User: A surface that mixes charged and hydrophobic side chains asks a binder to pair the charges while covering the greasy patches. That is the problem on the N-terminal domain of a bacterial Mrr-like restriction system protein.

The target is: MDSNQSLEQRVVNLEQRVSSLENLFKGSVPSVSATKQISAKEYLLEKGPKSAVEKTLFLGAYLEKYKGRESFTVDDLRGEFRAAREPSPANINDMINKNIKKGFFMEGGTKDEKKTWLLTATGEKFLDSKNE

The starting antibody Fv is: VH: DVQLQESGPSLVKPSQTLSLTCSVTGDTSKQDWWSWIRKFPGNRLEYMGYVLNEDITHYNPSLKSRISITRDTSKNQYYLDLNSVTTEDTATYYCANNPFDYWGQGTLVTVSA VL: DIVLTQSPATLSVTPGNSVSLSCRASQSVRNRLHWYQQKSHESPRLLIKARNTLASGIPSRFSGSGSGTDFTLSINSVETEDFGMYFCQQYYDLPPTFGGGTKLEIK

The predicted pose of the binder on its target:
Amino acid sequence: MDSNQSLEQRVVNLEQRVSSLENLFKGSVPSVSATKQISAKEYLLEKGPKSAVEKTLFLGAYLEKYKGRESFTVDDLRGEFRAAREPSPANINDMINKNIKKGFFMEGGTKDEKKTWLLTATGEKFLDSKNE
Amino acid sequence: DVQLQESGPSLVKPSQTLSLTCSVTGDTSKQDWWSWIRKFPGNRLEYMGYVLNEDITHYNPSLKSRISITRDTSKNQYYLDLNSVTTEDTATYYCANNPFDYWGQGTLVTVSA
Amino acid sequence: DIVLTQSPATLSVTPGNSVSLSCRASQSVRNRLHWYQQKSHESPRLLIKARNTLASGIPSRFSGSGSGTDFTLSINSVETEDFGMYFCQQYYDLPPTFGGGTKLEIK
């Protein structure tokens, strides 16, 4: 009875502590704090309703800022659309290219034979101005 | 693997247009981002610009009124045009893929009267 | 434009010794710094990606460290093929910019 509830609570606490420790060990010195204080959906709601191009930009920033990614893939973005309960664009690469044309994204190199992307300083400044 | 090779004139007169070609061979299926970089006498490197998907370009602001980068996907080539050159444009010109994992061998272009 | 300042301009070393090359940025570039090697009569070759990740085929005697504005390329036990020019390059702001280079030469 009470011991079963206590055991479940203890397991959840231990899983959270293990997850936190695993995040600390993902790199010798993490350059980005991977804190999950805010969900992808909460992040998009904070920034307001957006076009698919803008949502892609904001989710790219979310991946860098809150998920600790140095760069992100199309699959990373598709996952964040799903996590935010947003319809995934039919062509995420087209959304990426539109953000590149605006100067907000650039290539991040290749990881495990997959293309990656990242926000430019211009893209970051654009996002900061939307908060003001 | 991808291989790049620059071609074009080695000598250009001031006020003319410098035109270079980058020929690309190998597997380009993962490569959409095509750049030009130059190295001045004295070892200073300068990023000039890129073309992505034939129609998305970015140019170094120091060159934006003089530079054009274009691509012909049917020939696996991309091009640099630099207008109104001066002797200060004398440099070794490299084409490169982005990120700059693959570089051409470079071609020295001298601008001299 | 973000200015990258490399020091020293020239570094003379006896093979077998270790060296460190410095790159300082005029403003934070976070971790977005690459290192390149260029030997005489060759094209630049990517050595280190994202401040500390070895590029494919680069020996483990090369390593990178730093963040923000201060970065270091280290070569442990320099070999004769390591002599040449070394450049840092930021990719945080457009246009990407390069440092002025450090020449590594035999003592």

How do they meet?

Reply: All structures and binding effects here come from computational prediction, not laboratory tests. Numbering runs sequentially along each chain; binder residues carry VH or VL, and bare ones are the target's.

VH sits against I100, M106 and E107, with salt bridges to E113 and K115. VL covers L118 through A121 and pairs arginines with E64 and E124. This design is our reference until a candidate beats it.

User: Does the binder bind better with VH W33R, N53Q and P99Y plus VL N31H?

Reply: No, it is predicted to bind worse. In CDR-H1, VH R33 forms a salt bridge with E107 but gives up the tryptophan's contact with M106 and W117. VH Y99 lies along E107 to G109, VH Q53 grazes K115, and VL H31 hydrogen-bonds to E70. The pose shifts, and the new contacts may not repay the lost aromatic cover.

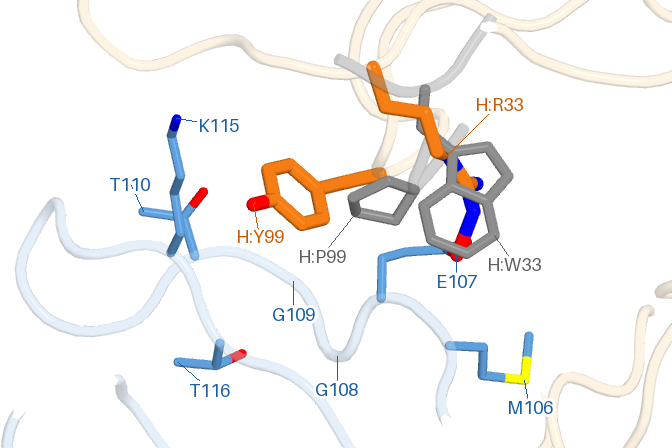
VH P99Y and W33R near target M106 and E107 to G109, with old side chains gray, new ones orange and target residues blue. Here and below, any dashes link polar atoms that lie close in one sampled model; the text follows the consensus of the predictions, so the two can differ.

User: Do VH P99V and VL Y92K strengthen or weaken the complex?

Reply: They strengthen it in the model, giving a new reference. In CDR-H3, VH V99 rests against E107, which proline only brushed. In CDR-L3, VL K92 keeps the backbone hydrogen bond to A121 and replaces tyrosine's hydrogen bond to E124 with a salt bridge. The pose shifts, and VL R30 also reaches E64. Closer packing and charge pairing could each contribute.

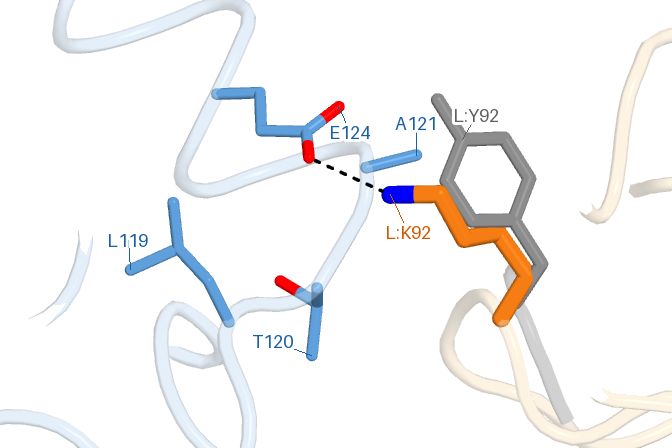
VL Y92K beside target A121 and E124.

User: Does combining VH K30S with VL Y91F, K92R and D93N cost any binding?

Reply: Yes, a loss is predicted. The VL swaps preserve their contacts with L118, A121, T122 and E124, and VL R92 adds a hydrogen bond to the L119 backbone. VH S30 loses lysine's salt bridge to E113, but no swap can be singled out.

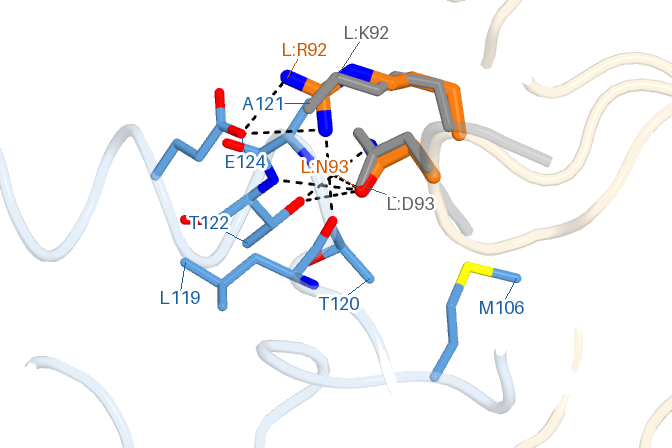
VL D93N and K92R near target L119, A121, T122 and E124.

User: Are VL R32D and Y91L expected to increase affinity?

Reply: No, a large decrease is expected, and no reliable pose emerges. In the reference, VL R32 in CDR-L1 pairs with E64, hydrogen-bonds to the E70 and L119 backbones, and covers L118 alongside VL Y91. Aspartate would bring negative charge toward E64, a plausible cause, though the leucine may contribute.

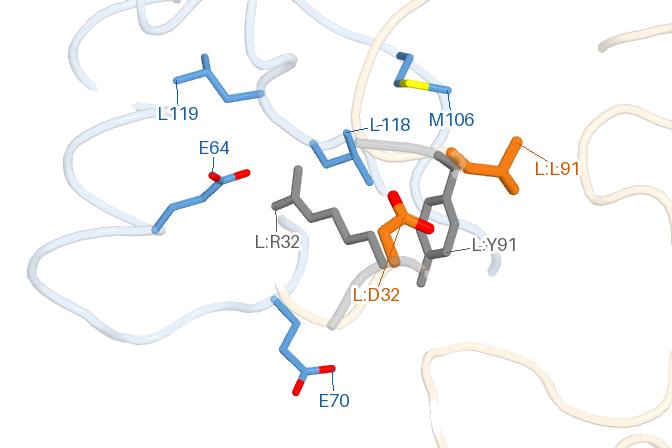
VL R32D and Y91L laid onto the reference pose near target E64, E70, L118 and L119.

User: Would VH Y50L and VL D93S strengthen the grip?

Reply: No, the predicted grip is far weaker, with no dependable placement. VH Y50 in CDR-H2 normally leans on I100, while VL D93 hydrogen-bonds to A121 and T122. Both replacements are smaller and might fall short of those partners.

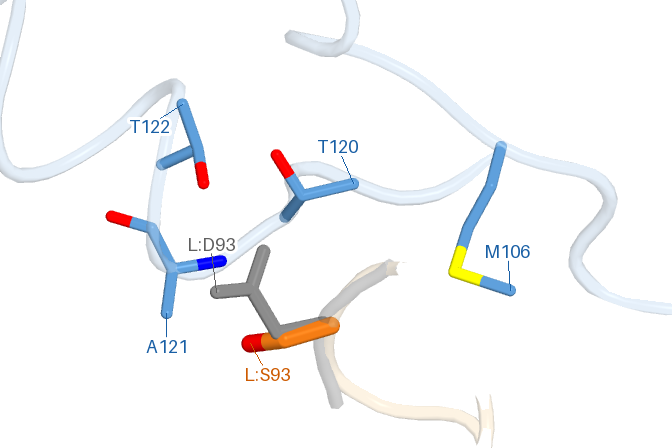
VL D93S laid onto the reference pose near target A121 and T122.

User: Does the binder bind better with VH I56P?

Reply: No, predicted binding is worse. This CDR-H2 isoleucine lies against N97; proline keeps that contact and adds K101. The contacts don't explain the decline, though proline may constrain the loop unfavorably.

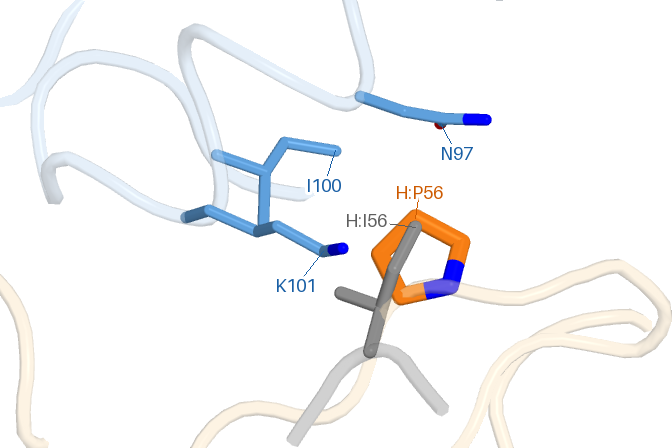
VH I56P beside target N97, I100 and K101.

User: Do VH K30E and I56Q strengthen or weaken the complex?

Reply: They weaken it greatly in the model, leaving the pose uncertain. Glutamate replaces a lysine paired with E113, inviting repulsion, while glutamine makes the side chain against N97 polar. This candidate can't separate those effects.

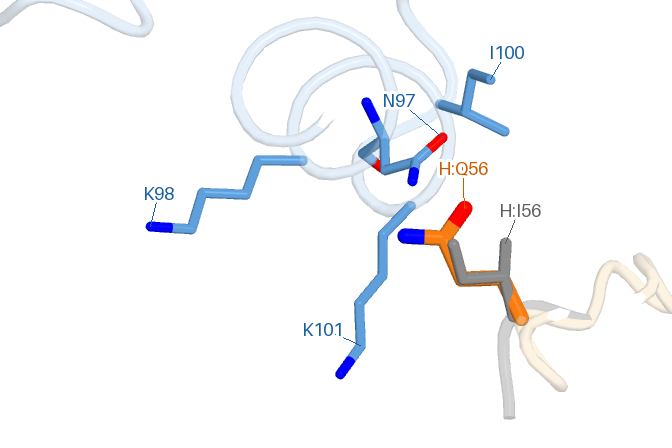
VH I56Q laid onto the reference pose near target N97, I100 and K101.

User: Does VL Y91K cost any binding?

Reply: No, predicted binding holds about level, so the reference stays. Lysine only skims M106 and L118, where tyrosine sat firmly against L118. VL R32 loses its links to E64 and L119, while VL K92 picks up the L119 backbone, perhaps compensating.

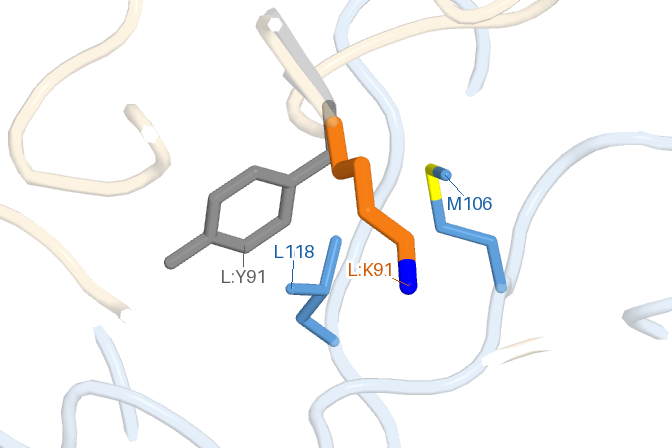
VL Y91K near target M106 and L118.

User: Is VH I56Q alone expected to increase affinity?

Reply: No, a large decrease is expected, so this swap could by itself account for the drop seen with VH K30E. Glutamine still meets N97, and the contacts offer no explanation. With the proline result, this suggests that isoleucine's branched, nonpolar shape matters.

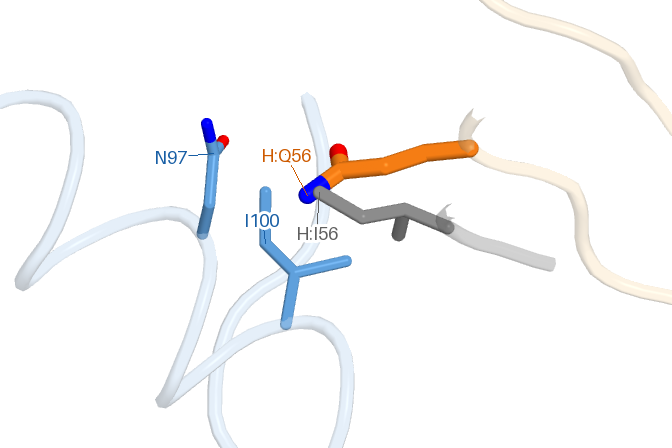
VH I56Q beside target N97 and I100.

User: Would VL N31Y strengthen the grip?

Reply: No, it weakens the modelled grip. The CDR-L1 asparagine hydrogen-bonds to E70 in this reference, whereas tyrosine makes only glancing contact. The larger side chain probably can't place its donor as well.

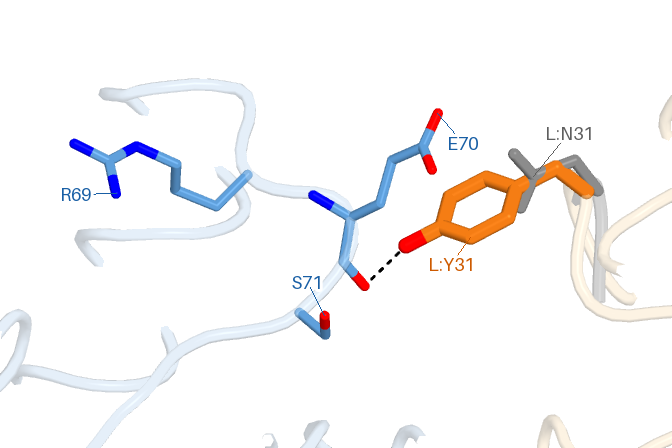
VL N31Y near target R69, E70 and S71.

User: Does the binder bind better with VL R30F?

Reply: No, it is predicted to bind far worse. The arginine's salt bridges to E64 and E124 vanish, and the binder shifts so that phenylalanine meets R10, outside the original site. Positive charge here apparently helps anchor VL.

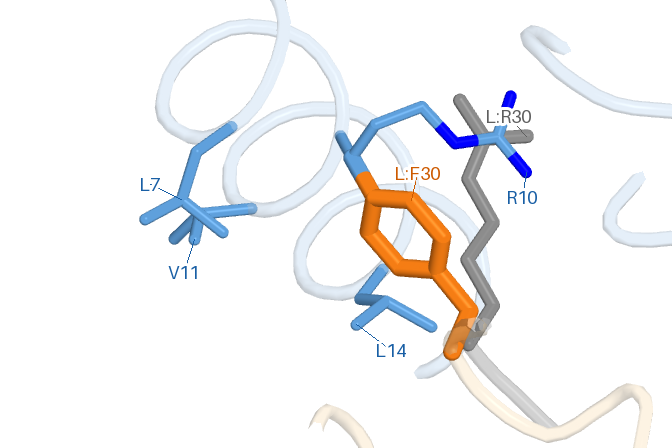
VL R30F near target L7, R10, V11 and L14, with the old binder laid onto the new pose.

User: Does VH W33Y strengthen or weaken the complex?

Reply: It strengthens the predicted complex and becomes the reference. Tyrosine keeps E107 and trades M106 and W117 for I100, while VH Q31 settles against K115. The smaller ring may fit better, enough to outweigh losing the salt bridges from VH K30 to E113 and VL R30 to E64.

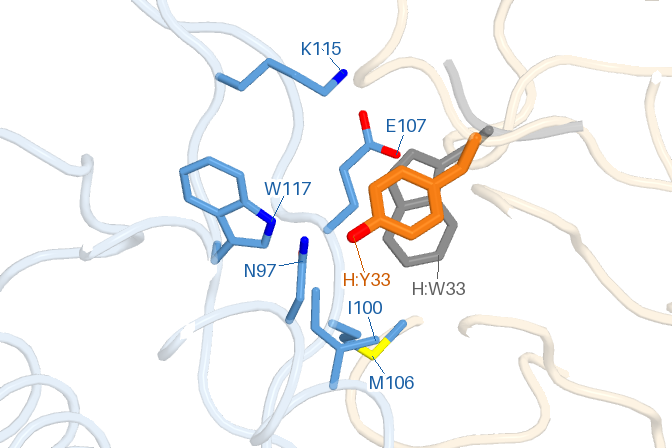
VH W33Y among target I100, M106, E107 and W117.

User: Does combining VH K30T, Y33F and L52Y with VL K92L cost any binding?

Reply: No, predicted binding improves, and this becomes the reference. In CDR-H2, VH Y52 hydrogen-bonds to N97 and lies against N97 and I100, where leucine only grazed N97. VH F33 keeps tyrosine's contacts, and VH T30 brushes T110 and K115 in place of a lysine that had become idle. VL L92 gives up the E124 salt bridge but keeps its hold on A121. VH Y52 is a plausible contributor, though it isn't isolated.

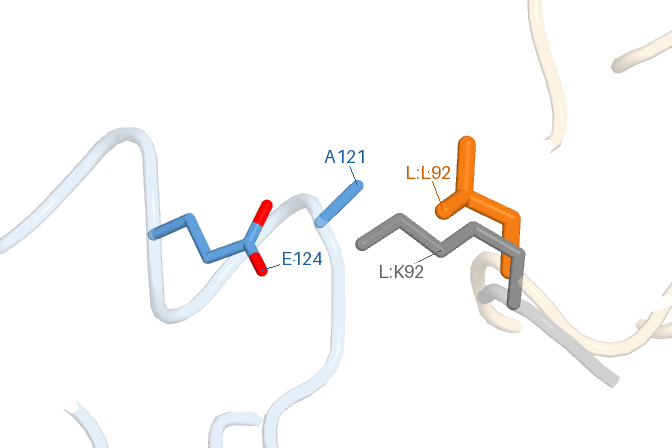
VL K92L beside target A121 and E124.

User: Are VH F33K and I56W expected to increase affinity?

Reply: No, a steep decrease is expected, without a trustworthy pose. Lysine removes the ring covering I100 and E107, and tryptophan may crowd N97 and K101, where isoleucine fits. Either could be responsible.

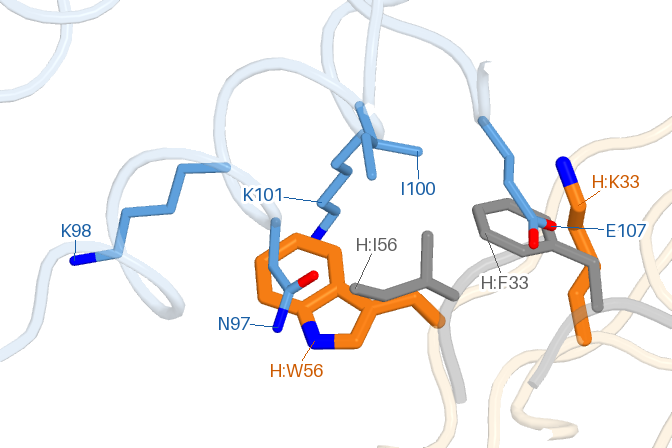
VH I56W and F33K near target N97, I100, K101 and E107.

User: Would VH D32E and VL R32G strengthen the grip?

Reply: No, the predicted grip weakens sharply. VH E32 preserves the CDR-H1 salt bridge with K115, but VL G32 loses the arginine's contacts with E64, L118 and L119. That loss is the likelier cause, even though VL R30 takes over E64.

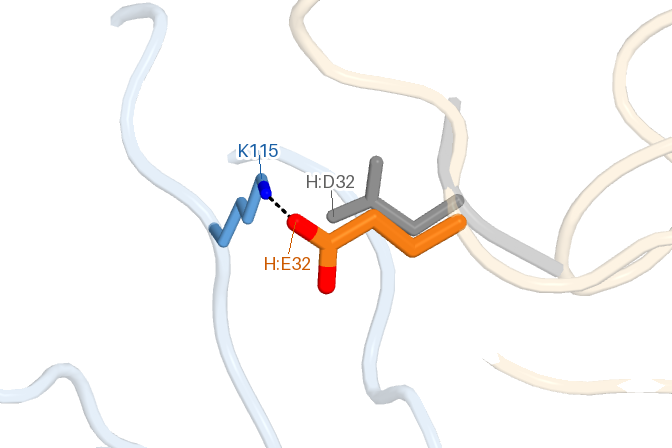
VH D32E beside target K115.

User: Does the binder bind better with VH T30S, D32Q and Y52R plus VL N31E?

Reply: No, predicted binding is far worse. VH Q32 still touches K115 but cannot form a salt bridge. VH R52 keeps the N97 hydrogen bond while losing the ring's packing against N97 and I100. VH S30 gains a backbone hydrogen bond to K115, and VL E31, like the asparagine here, finds no steady partner. The lost charge pair and packing probably matter.

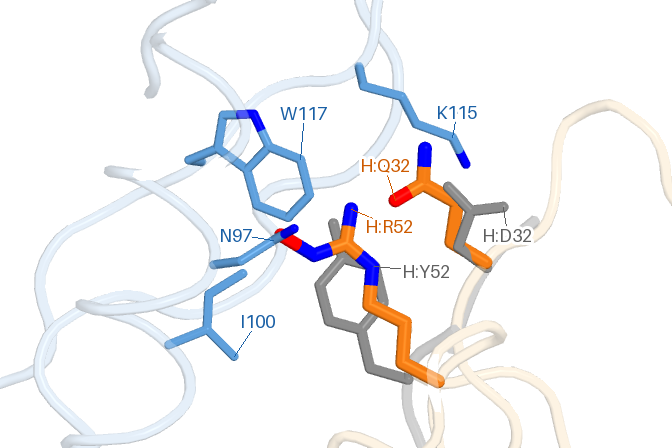
VH Y52R and D32Q near target N97, I100 and K115.

User: Which design comes out best, and what does this target want?

Reply: The best carries VH K30T, W33F, L52Y and P99V with VL Y92L. Its modelled interface is confident, and it is predicted to bind far better than the start.

Its sequence is: VH: DVQLQESGPSLVKPSQTLSLTCSVTGDTSTQDFWSWIRKFPGNRLEYMGYVYNEDITHYNPSLKSRISITRDTSKNQYYLDLNSVTTEDTATYYCANNVFDYWGQGTLVTVSA VL: DIVLTQSPATLSVTPGNSVSLSCRASQSVRNRLHWYQQKSHESPRLLIKARNTLASGIPSRFSGSGSGTDFTLSINSVETEDFGMYFCQQYLDLPPTFGGGTKLEIK

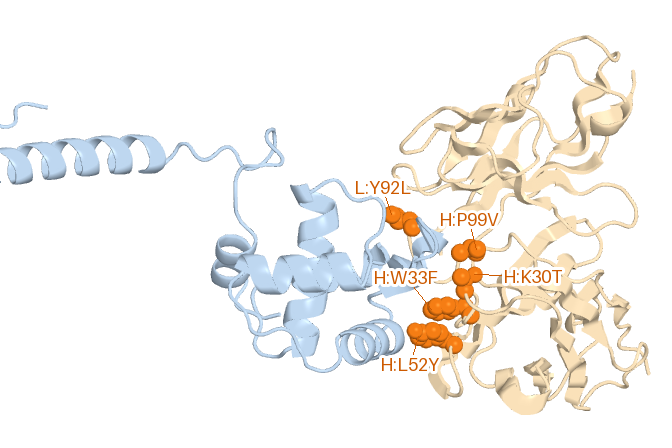
The whole final complex, with the target pale blue, the binder pale orange and side chains that differ from the start as orange spheres.

The predictions favor arginines at VL 30 and 32 facing E124 and E64, and an acid at VH 32 facing K115. Around N97, I100 and E107, they favor a single aromatic ring at VH 33, tyrosines at VH 50 and 52, isoleucine at VH 56 and valine at VH 99. In CDR-L3, VL D93 hydrogen-bonds to A121 and T122, and VL L94 covers M106 and T120. VL 92 keeps its backbone bond to A121 with varied side chains, and VL 91 tolerates lysine.

The predictions most clearly disfavor phenylalanine at VL 30, glutamine or proline at VH 56, and tyrosine at VL 31. Removing the VL 32 arginine or putting positive charge at VH 33 also looks unfavorable, though that evidence, like much of the rest, comes from combined swaps.